# Nanobody edits against the acetyltransferase YdaF: results

The target was the bacterial protein YdaF, a putative ribosomal N-acetyltransferase.

Target sequence: MIIITEWAILLKETDECIGQIAYFLVDNNNHLAEIEYRIGRNFQRKGLATEATKAVIQFGFSKMNLHKVQICHKSTNIPSRKVIEKCGFIYEGTLRDFFYMDSQYVDRLYYSILIDEFKSR

Starting nanobody, with residues numbered sequentially along the chain: QVQLVQSGGGLVQAGGSLRLSCAASVRVDSLPSIGWYRQAPGKQRELVADIIMNILLLYADSGKGRFTISRDNAKNTVYLQMNRLKPEDTAVYYCHANWGVYPEDGAWGQGTQVTVSS

Predicted starting complex, target first:
């Protein structure tokens, strides 16, 4: 049984709240978890999204005893792909026609990063 | 090695406030993570709040809206402001910092008792 632990992460670099990011699908037996963005409208700045994602990865490795962190995006979501790549995630695969939205099918692309691959800076 | 020295705490009535302090032997703005945990008797230690990579604030649901983490870089000190305290907040509060990605690259403060009477 996978226990989903939802932690509300308030991202604040300026004096404004810009959004939320959380761990999803926490698997303590295998020491892995998946990041999912719960994005408010304020999560638009690209540099901030990258730094927030790196901070969540740091937390997962140093505080949650994780070995592996996963993340995915919809194939149409190019901004998310750029953030994922900048954080050092490695592509793992594509789940074809995973979503049905706006009268079309959309792929789900998966990435991961291992603890020895992550650089805090 | 990072040293963390805590102060504050004590006994307070429900609805009251306390501010905890944690002074670090290094610059707090250089730490990948510094924050607060708590442990009630017979329970596991749990995260309360954390400042991660100098830009992200994390709050556990139990104290969200009531607790605020902040820092004073000139004093190398991190604070936990706790408002509207409840008896359930009674615990030993620990400051914790990480200087790397591995769990063993961290240090704990000595702990501070907070007791909230009904």
């Amino acid at each position: 049984m996978i226990i989903i632990t939802e932690w509300a992460i308030l991202l604040k670099e300026t004096d404004e709240c810009i959004g939320q990011i959380a761990y999803f699908l926490v698997d303590n037996n295998n020491h892995l978890a998946e990041i999912e963005y719960r994005i408010g409208r304020n999560f638009q700045r690209k540099g901030l999204a990258t730094e927030a994602t790196k901070a969540v990865i740091q937390f997962g490795f140093s505080k949650m005893n994780l070995h592996k962190v996963q993340i995915c995006h919809k194939s149409t979501n190019i901004p998310s792909r750029k953030v994922i790549e900048k954080c050092g995630f490695i592509y793992e695969g594509t789940l074809r026609d995973f979503f049905y939205m706006d009268s079309q099918y959309v792929d789900r692309l998966y990435y991961s990063i291992l603890i020895d691959e992550f650089k805090s800076r | 090695q990072v040293q963390l020295v805590q102060s504050g705490g004590g006994l307070v009535q429900a609805g009251g406030s306390l501010r905890l302090s944690c002074a670090a032997s290094v610059r707090v703005d250089s730490l990948p993570s510094i924050g607060w945990y708590r442990q009630a008797p017979g329970k596991q230690r749990e995260l309360v709040a954390d400042i991660i990579m100098n830009i992200l604030l994390l709050y556990a649901d139990s104290g969200k809206g009531r607790f605020t983490i902040s820092r004073d870089n000139a004093k190398n000190t991190v604070y936990l402001q706790m408002n509207r305290l409840k008896p359930e907040d009674t615990a030993v509060y620990y400051c914790h910092a990480n200087w790397g990605v591995y769990p063993e690259d961290g240090a704990w403060g000595q702990g501070t008792q907070v007791t909230v009477s009904s």

Every structure and every binding effect reported here was computed, and none was measured in the laboratory.

## 1. L56Y

The first mutant carried one edit to the starting design, L56Y in CDR2, and was far inferior by the score. The starting design was kept. Leu56 of the binder had packed on Ala55, a small residue on a target helix. With Tyr56, the model no longer placed the side chain with any confidence, so there were no new contacts to interpret. One possible reason is that the bulkier, more polar tyrosine suited the surface around Ala55 less well than leucine did.

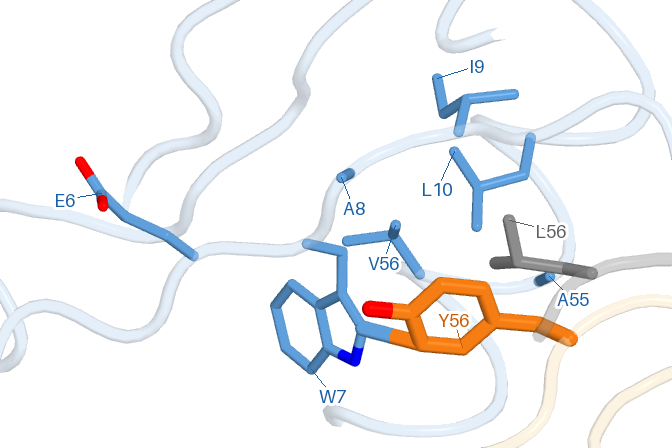
Close-up of L56Y, with the old side chain in gray, the new one in orange and target residues including Trp7, Ile9, Ala55 and Val56 in blue. These views use one predicted model apiece and draw its polar contacts as dashes; a bond that most other predictions lack is treated as absent in the text.

## 2. N98K

N98K, an edit in CDR3, came out far behind in the prediction, and the starting design stayed in place. Asn98 of the binder had formed a hydrogen bond to the target's Lys63. The replacement lysine had no reliably modelled position. Its positive charge would have sat in the neighborhood of another positive charge, Lys63, and repulsion between the two probably contributed to the result.

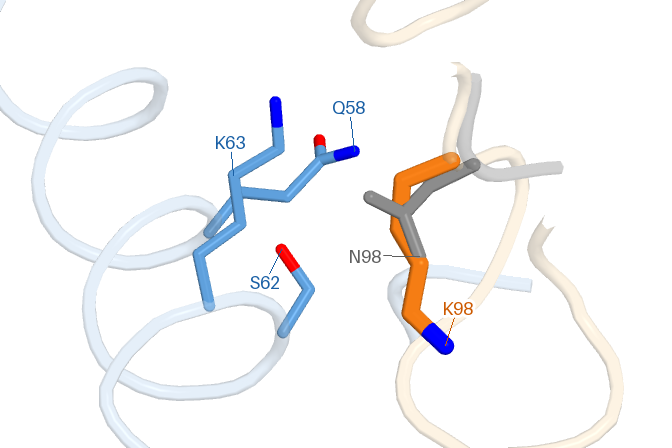
Close-up of N98K with target residues Gln58, Ser62 and Lys63.

## 3. I52V/G106S

This mutant joined a CDR2 edit, I52V, to a CDR3 edit, G106S. It was a far better predicted binder than the starting design and became the best design so far, so both edits were carried forward. Val52 kept all the packing of Ile52, on the target's Ala55, Gln58 and Phe59. Residue 106 had no steady target contact before or after. Elsewhere, the binder's Met53 lost its packing on Ser120, and Val101 lost a backbone-to-backbone hydrogen bond with Ser62. The contacts therefore did not explain the gain, and because the edits were made together, neither can be given the credit.

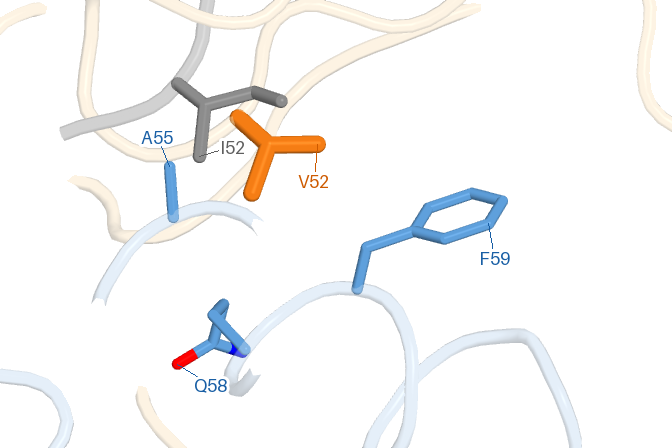
Close-up of I52V with target residues Ala55, Gln58 and Phe59.

## 4. L57V

L57V, in CDR2, finished level with the best design so far and was not adopted. Leu57 of the binder had packed on the target's Ile3 and shared a backbone-to-backbone hydrogen bond with Ile4. Val57 did both of these things too. The match in outcome fits the match in contacts: a slightly shorter nonpolar side chain was enough here.

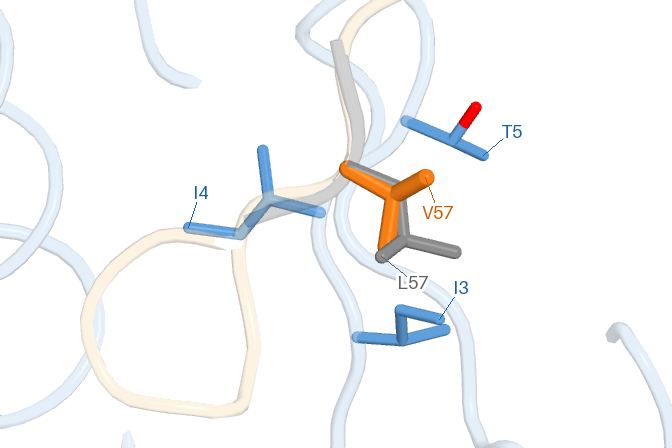
Close-up of L57V with target residues Ile3, Ile4 and Thr5.

## 5. D50T

In CDR2, D50T produced a mutant far inferior by the score, and Asp50 was retained. That aspartate had formed a salt bridge with the target's Lys63. Thr50 packed on Phe59 instead, the modelled pose shifted, and the binder's Arg71 came close to the target's Lys12, which has the same charge. Threonine has no negative charge to pair with Lys63, and this loss is the likeliest reason for the drop.

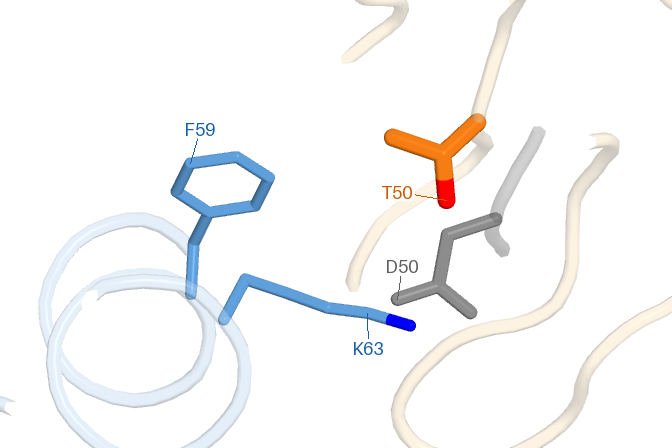
Close-up of D50T with target residues Phe59 and Lys63.

## 6. L58V

The L58V mutant, edited in CDR2, was superior by the score and replaced the best design so far. Leu58 of the binder had packed on two aromatic residues of the target, Trp7 and Phe59, and Val58 packed on the same pair. The listed contacts were unchanged, so they did not account for the improvement. They showed only that the smaller nonpolar side chain still reached both rings.

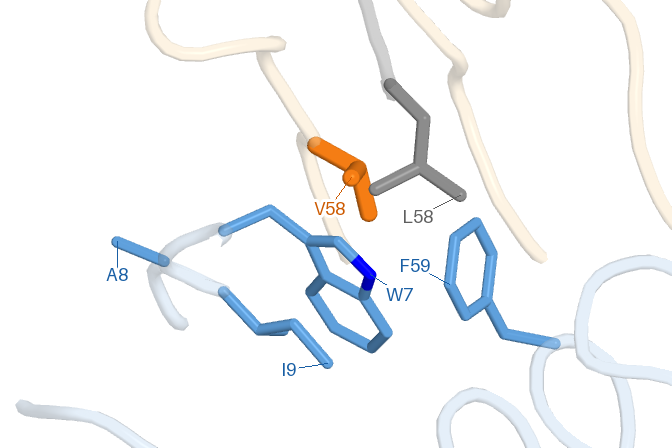
Close-up of L58V with target residues including Trp7 and Phe59.

## 7. L56F

L56F returned to CDR2 position 56 and gave a poorer predicted binder; Leu56 was kept. In the best design so far, Leu56 packed on the target's Ala55 and Val56. Phe56 held on to Ala55 but exchanged Val56 for Ile9, while the neighboring Ile55 of the binder lost its packing on Ala52. Phenylalanine is as nonpolar as leucine, so its greater bulk may have been the difficulty.

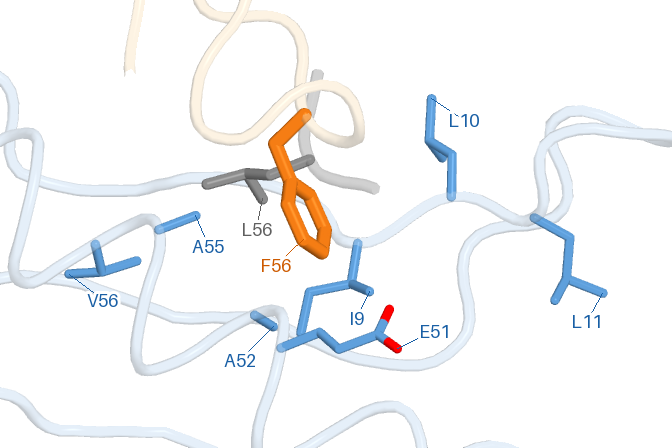
Close-up of L56F with target residues including Ile9, Ala52, Ala55 and Val56.

## 8. M53E/I55S

Two CDR2 edits, M53E and I55S, were made together, and the mutant came out far behind in the prediction. Neither was kept. Met53 had packed on the target's Lys54, Ala55 and Gln58. Glu53 still touched Ala55 and gained packing and a salt bridge with Arg121. Ile55 had packed on Glu51 and Ala52, whereas Ser55 kept only Glu51, with an added hydrogen bond to it and a backbone-to-backbone one with Lys12. The new polar contacts apparently did not make up for the nonpolar surface given up, though the separate effect of each edit remained unknown.

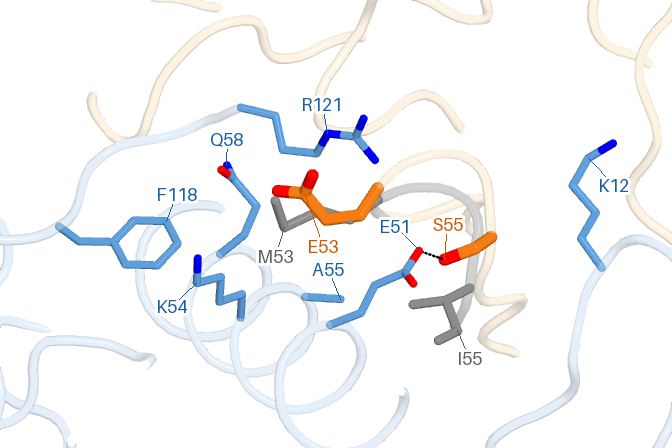
Close-up of M53E and I55S with target residues including Lys12, Glu51, Ala55 and Arg121.

## 9. H96A/Y102F

This mutant paired two CDR3 edits, H96A and Y102F, and was inferior by the score, so the best design so far stood. His96 of the binder had made a hydrogen bond to the target's Lys63, and Ala96 made no steady contact. Phe102 packed on Ile115 just as Tyr102 had. The binder's Tyr37 gained packing on Lys63. The missing hydrogen bond was the clearest loss and may explain the result, but the pairing left the share of each edit open.

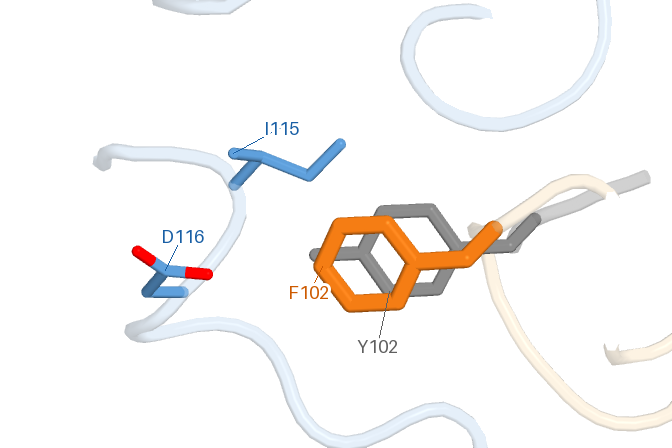
Close-up of Y102F with target residues Ile115 and Asp116.

## 10. I55V

I55V, a single CDR2 edit, was about equal to the best design so far in the prediction and was not carried forward. Ile55 had packed on the target's Glu51 and Ala52, while Val55 kept only the contact with Glu51. Losing the touch on Ala52 evidently cost little, perhaps because valine remained nonpolar and close to isoleucine in size.

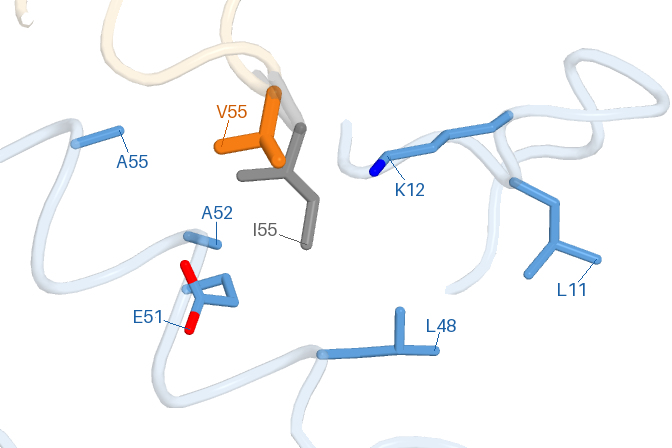
Close-up of I55V with target residues including Glu51, Ala52 and Ala55.

## 11. V101Y

With V101Y in CDR3, the mutant was a poorer predicted binder, and Val101 stayed. Val101 had packed on the target's Phe61, Ile115 and Phe118. Tyr101 lost Phe61 but kept the other two, and it added a side-chain hydrogen bond to the backbone of Phe118 and a backbone-to-backbone one with Ser62. Around it, the binder's Met53 and Pro103 gained packing on Ser120 and Ser62, Tyr102 gained a hydrogen bond to Asp116, and Pro32 lost its packing on Ser120. With more contacts gained than lost, the list did not explain the poorer result.

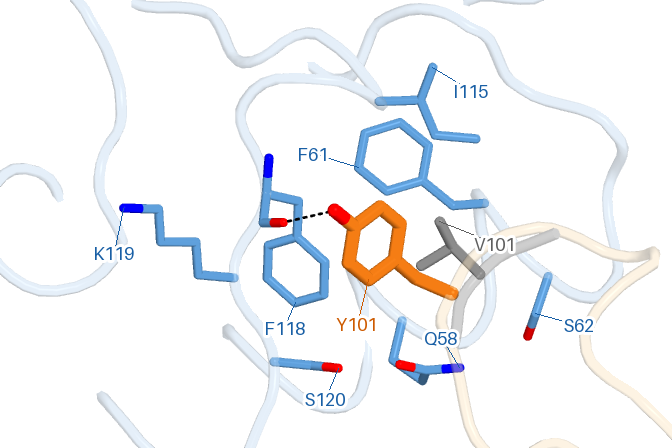
Close-up of V101Y with target residues including Phe61, Ser62, Ile115 and Phe118.

## 12. P32L/Y102F

P32L in CDR1 and Y102F in CDR3 were tried together, and this mutant also came out behind in the prediction. The best design so far was unchanged. Leu32 packed on the target's Gln58 and Ser120, as Pro32 had, and Phe102 packed on Ile115, as Tyr102 had. The changes lay elsewhere in the binder: Met53 gained packing on Ser120, and His96 lost its hydrogen bond to Lys63. That loss may have mattered, but it could not be traced to either edit.

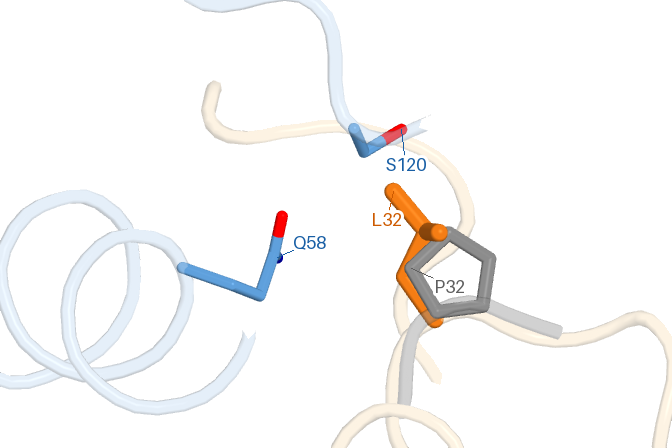
Close-up of P32L with target residues Gln58 and Ser120.

## 13. V52G

V52G, in CDR2, was far inferior by the score, and Val52 was kept. Val52 had packed on the target's Ala55 and Gln58. Gly52, with no side chain beyond hydrogen, made only slight contact with Ala55, and the binder's Asp50 lost its salt bridge with Lys63. The loss of nonpolar bulk at the center of CDR2 probably weakened the predicted interface.

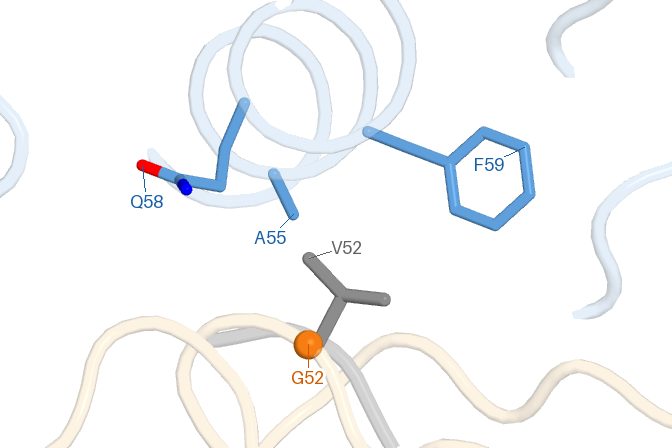
Close-up of V52G with target residues Ala55, Gln58 and Phe59.

## 14. L56F/Y59E

Here L56F was combined with a second CDR2 edit, Y59E, and the result was a far poorer predicted binder. Leu56 and Tyr59 both remained. Phe56 packed on the target's Ile9, Glu51, Ala52 and Ala55, a wider set than the Ala55 and Val56 touched by Leu56. Residue 59 had no steady target contact in either form. The binder's Met53 gained packing on Phe118 and Ser120, Tyr102 gained a hydrogen bond to Asp116, and Ile55 lost Ala52. The contacts did not explain so large a drop.

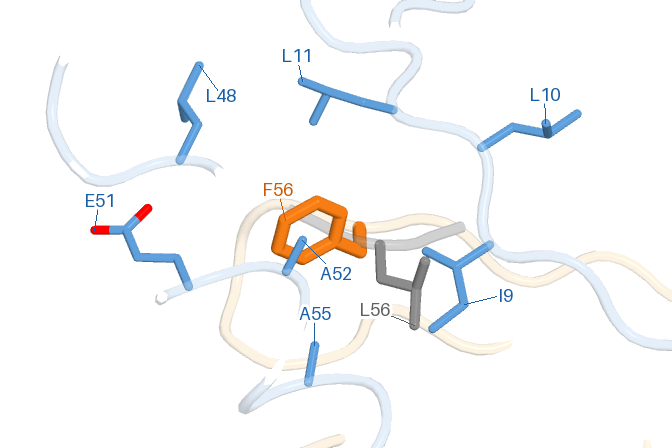
Close-up of L56F with target residues including Ile9, Glu51, Ala52 and Ala55.

## 15. I55S/N98I

The next mutant combined I55S in CDR2 with N98I in CDR3. It was inferior by the score, and neither edit was adopted. Ser55 packed on the target's Glu51 but not on Ala52, which Ile55 had also reached. Ile98 packed on Ser62 and Lys63 in place of Asn98's hydrogen bond to Lys63. The binder's His96 lost its own hydrogen bond to Lys63, while Met53 gained packing on Ser120. Less nonpolar contact at 55 and less hydrogen bonding to Lys63 could each have contributed.

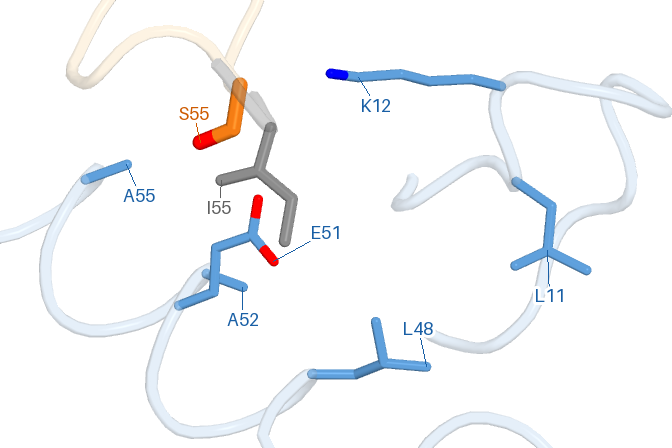
Close-up of I55S with target residues including Glu51, Ala52 and Ala55.

## 16. V52Y

V52Y came out far behind in the prediction, leaving Val52 in place. That CDR2 valine had packed on the target's Ala55 and Gln58, but the model gave Tyr52 no dependable placement. A large aromatic side chain was probably too bulky for a site where valine already made close contact.

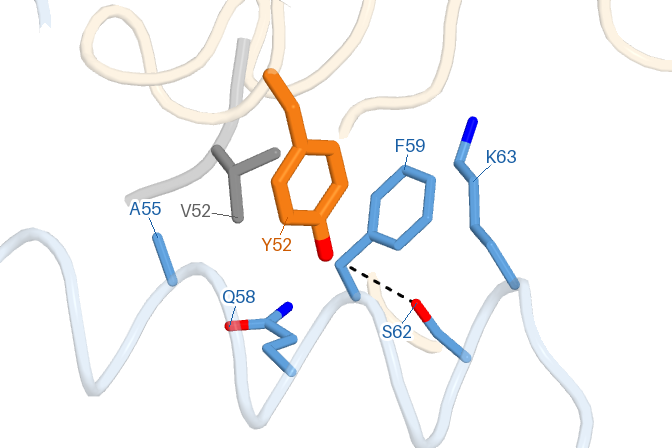
Close-up of V52Y with target residues including Ala55, Gln58 and Phe59.

## 17. L56Y

L56Y, now made in the best design so far, was a far poorer predicted binder, and Leu56 was retained. This time the new side chain was placed clearly. Tyr56 packed on the target's Ile9, Ala52 and Ala55 and made a hydrogen bond to the backbone of Ala52, but it gave up Val56. The binder's Ile55 lost its packing on both Glu51 and Ala52. The larger tyrosine may have cost its neighbor more than it gained for itself.

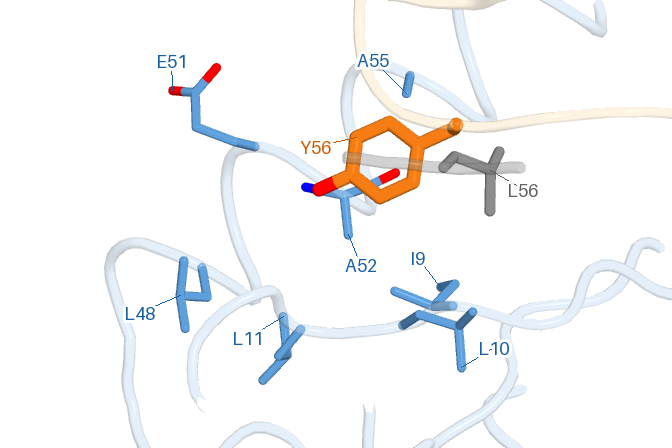
Close-up of L56Y with target residues including Ile9, Glu51, Ala52 and Ala55.

## 18. V52D/Y102Q

V52D in CDR2 and Y102Q in CDR3 together gave a mutant far inferior by the score, and both original residues stayed. Val52 had packed on the target's Ala55 and Gln58, and Tyr102 on Ile115. Neither replacement could be positioned with confidence. Both edits put a more polar side chain where there had been nonpolar packing, which may explain the drop, but their effects were not separated.

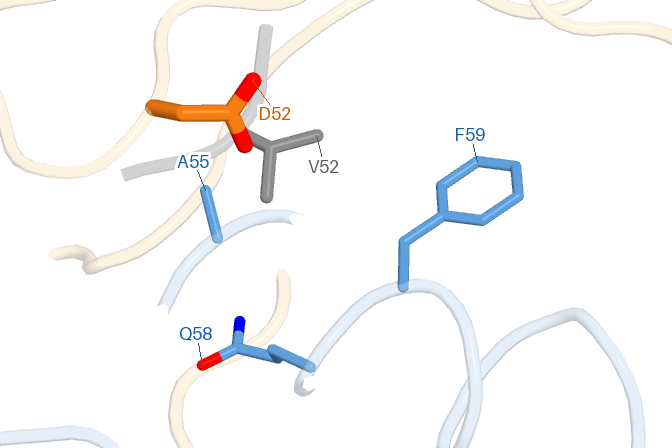
Close-up of V52D with target residues Ala55, Gln58 and Phe59.

## 19. N98L

N98L, in CDR3, ended about even with the best design so far and was not carried forward. Leu98 packed on the target's Lys63 in place of Asn98's hydrogen bond. The binder's His96 lost its hydrogen bond to Lys63, but Ser33 gained one, Met53 packed on Ser120, and the backbone of Val101 made a hydrogen bond to Ser62. These gains may have offset the losses.

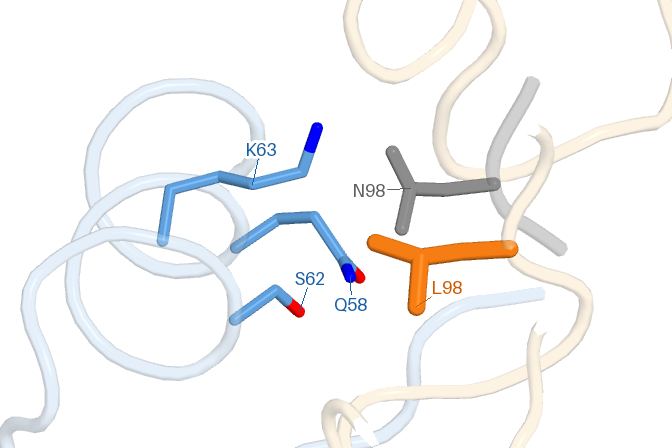
Close-up of N98L with target residues Gln58, Ser62 and Lys63.

## Final design

The best design overall was the L58V mutant, which carried I52V, G106S and L58V. It was far superior to the starting design by the score, with moderate confidence in its modelled interface.

Final sequence: QVQLVQSGGGLVQAGGSLRLSCAASVRVDSLPSIGWYRQAPGKQRELVADIVMNILLVYADSGKGRFTISRDNAKNTVYLQMNRLKPEDTAVYYCHANWGVYPEDSAWGQGTQVTVSS

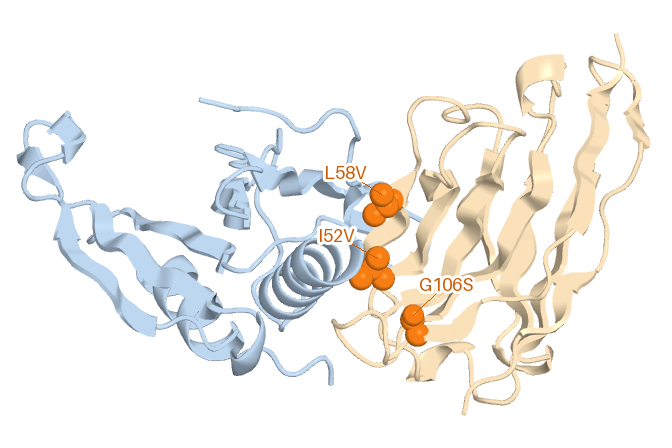
The whole final complex, with the target in pale blue, the binder in pale orange and the side chains that differ from the start as orange spheres.

## What this target wants from a binder

The predictions favored a nonpolar CDR2 surface against the target helix that carries Ala52, Ala55 and Gln58. Position 52 appeared to need a compact, branched nonpolar side chain: glycine and tyrosine each did far worse alone, as did aspartate alongside Y102Q. Whether valine beat isoleucine there is uncertain, because I52V came with G106S. Position 56 favored leucine over both phenylalanine and tyrosine. At 58, valine was preferred to leucine against Trp7 and Phe59, and this edit was tested alone. Valine was tolerated at 55 and 57. Serine at 55 appeared only in losing pairs, as did glutamate at 53, so the case against each is suggestive.

The second need was for chemistry that suits the positive charge of Lys63. Asp50 supplied a salt bridge, and replacing it with threonine was costly. At 98, asparagine and leucine were about equal, while lysine was far worse, so a positive charge there is best avoided. His96 also bonded to Lys63, but its removal was tested only together with Y102F.

In CDR3, valine at 101 was favored over tyrosine beside Ile115 and Phe118. Tyr102 packed on Ile115, and its replacements appeared only in losing pairs, so keeping it is the cautious choice. Overall, the predictions favored modest nonpolar side chains along the helix and negative or neutral ones facing Lys63. They also warned that extra bulk or added hydrogen bonds did not reliably bring a better score.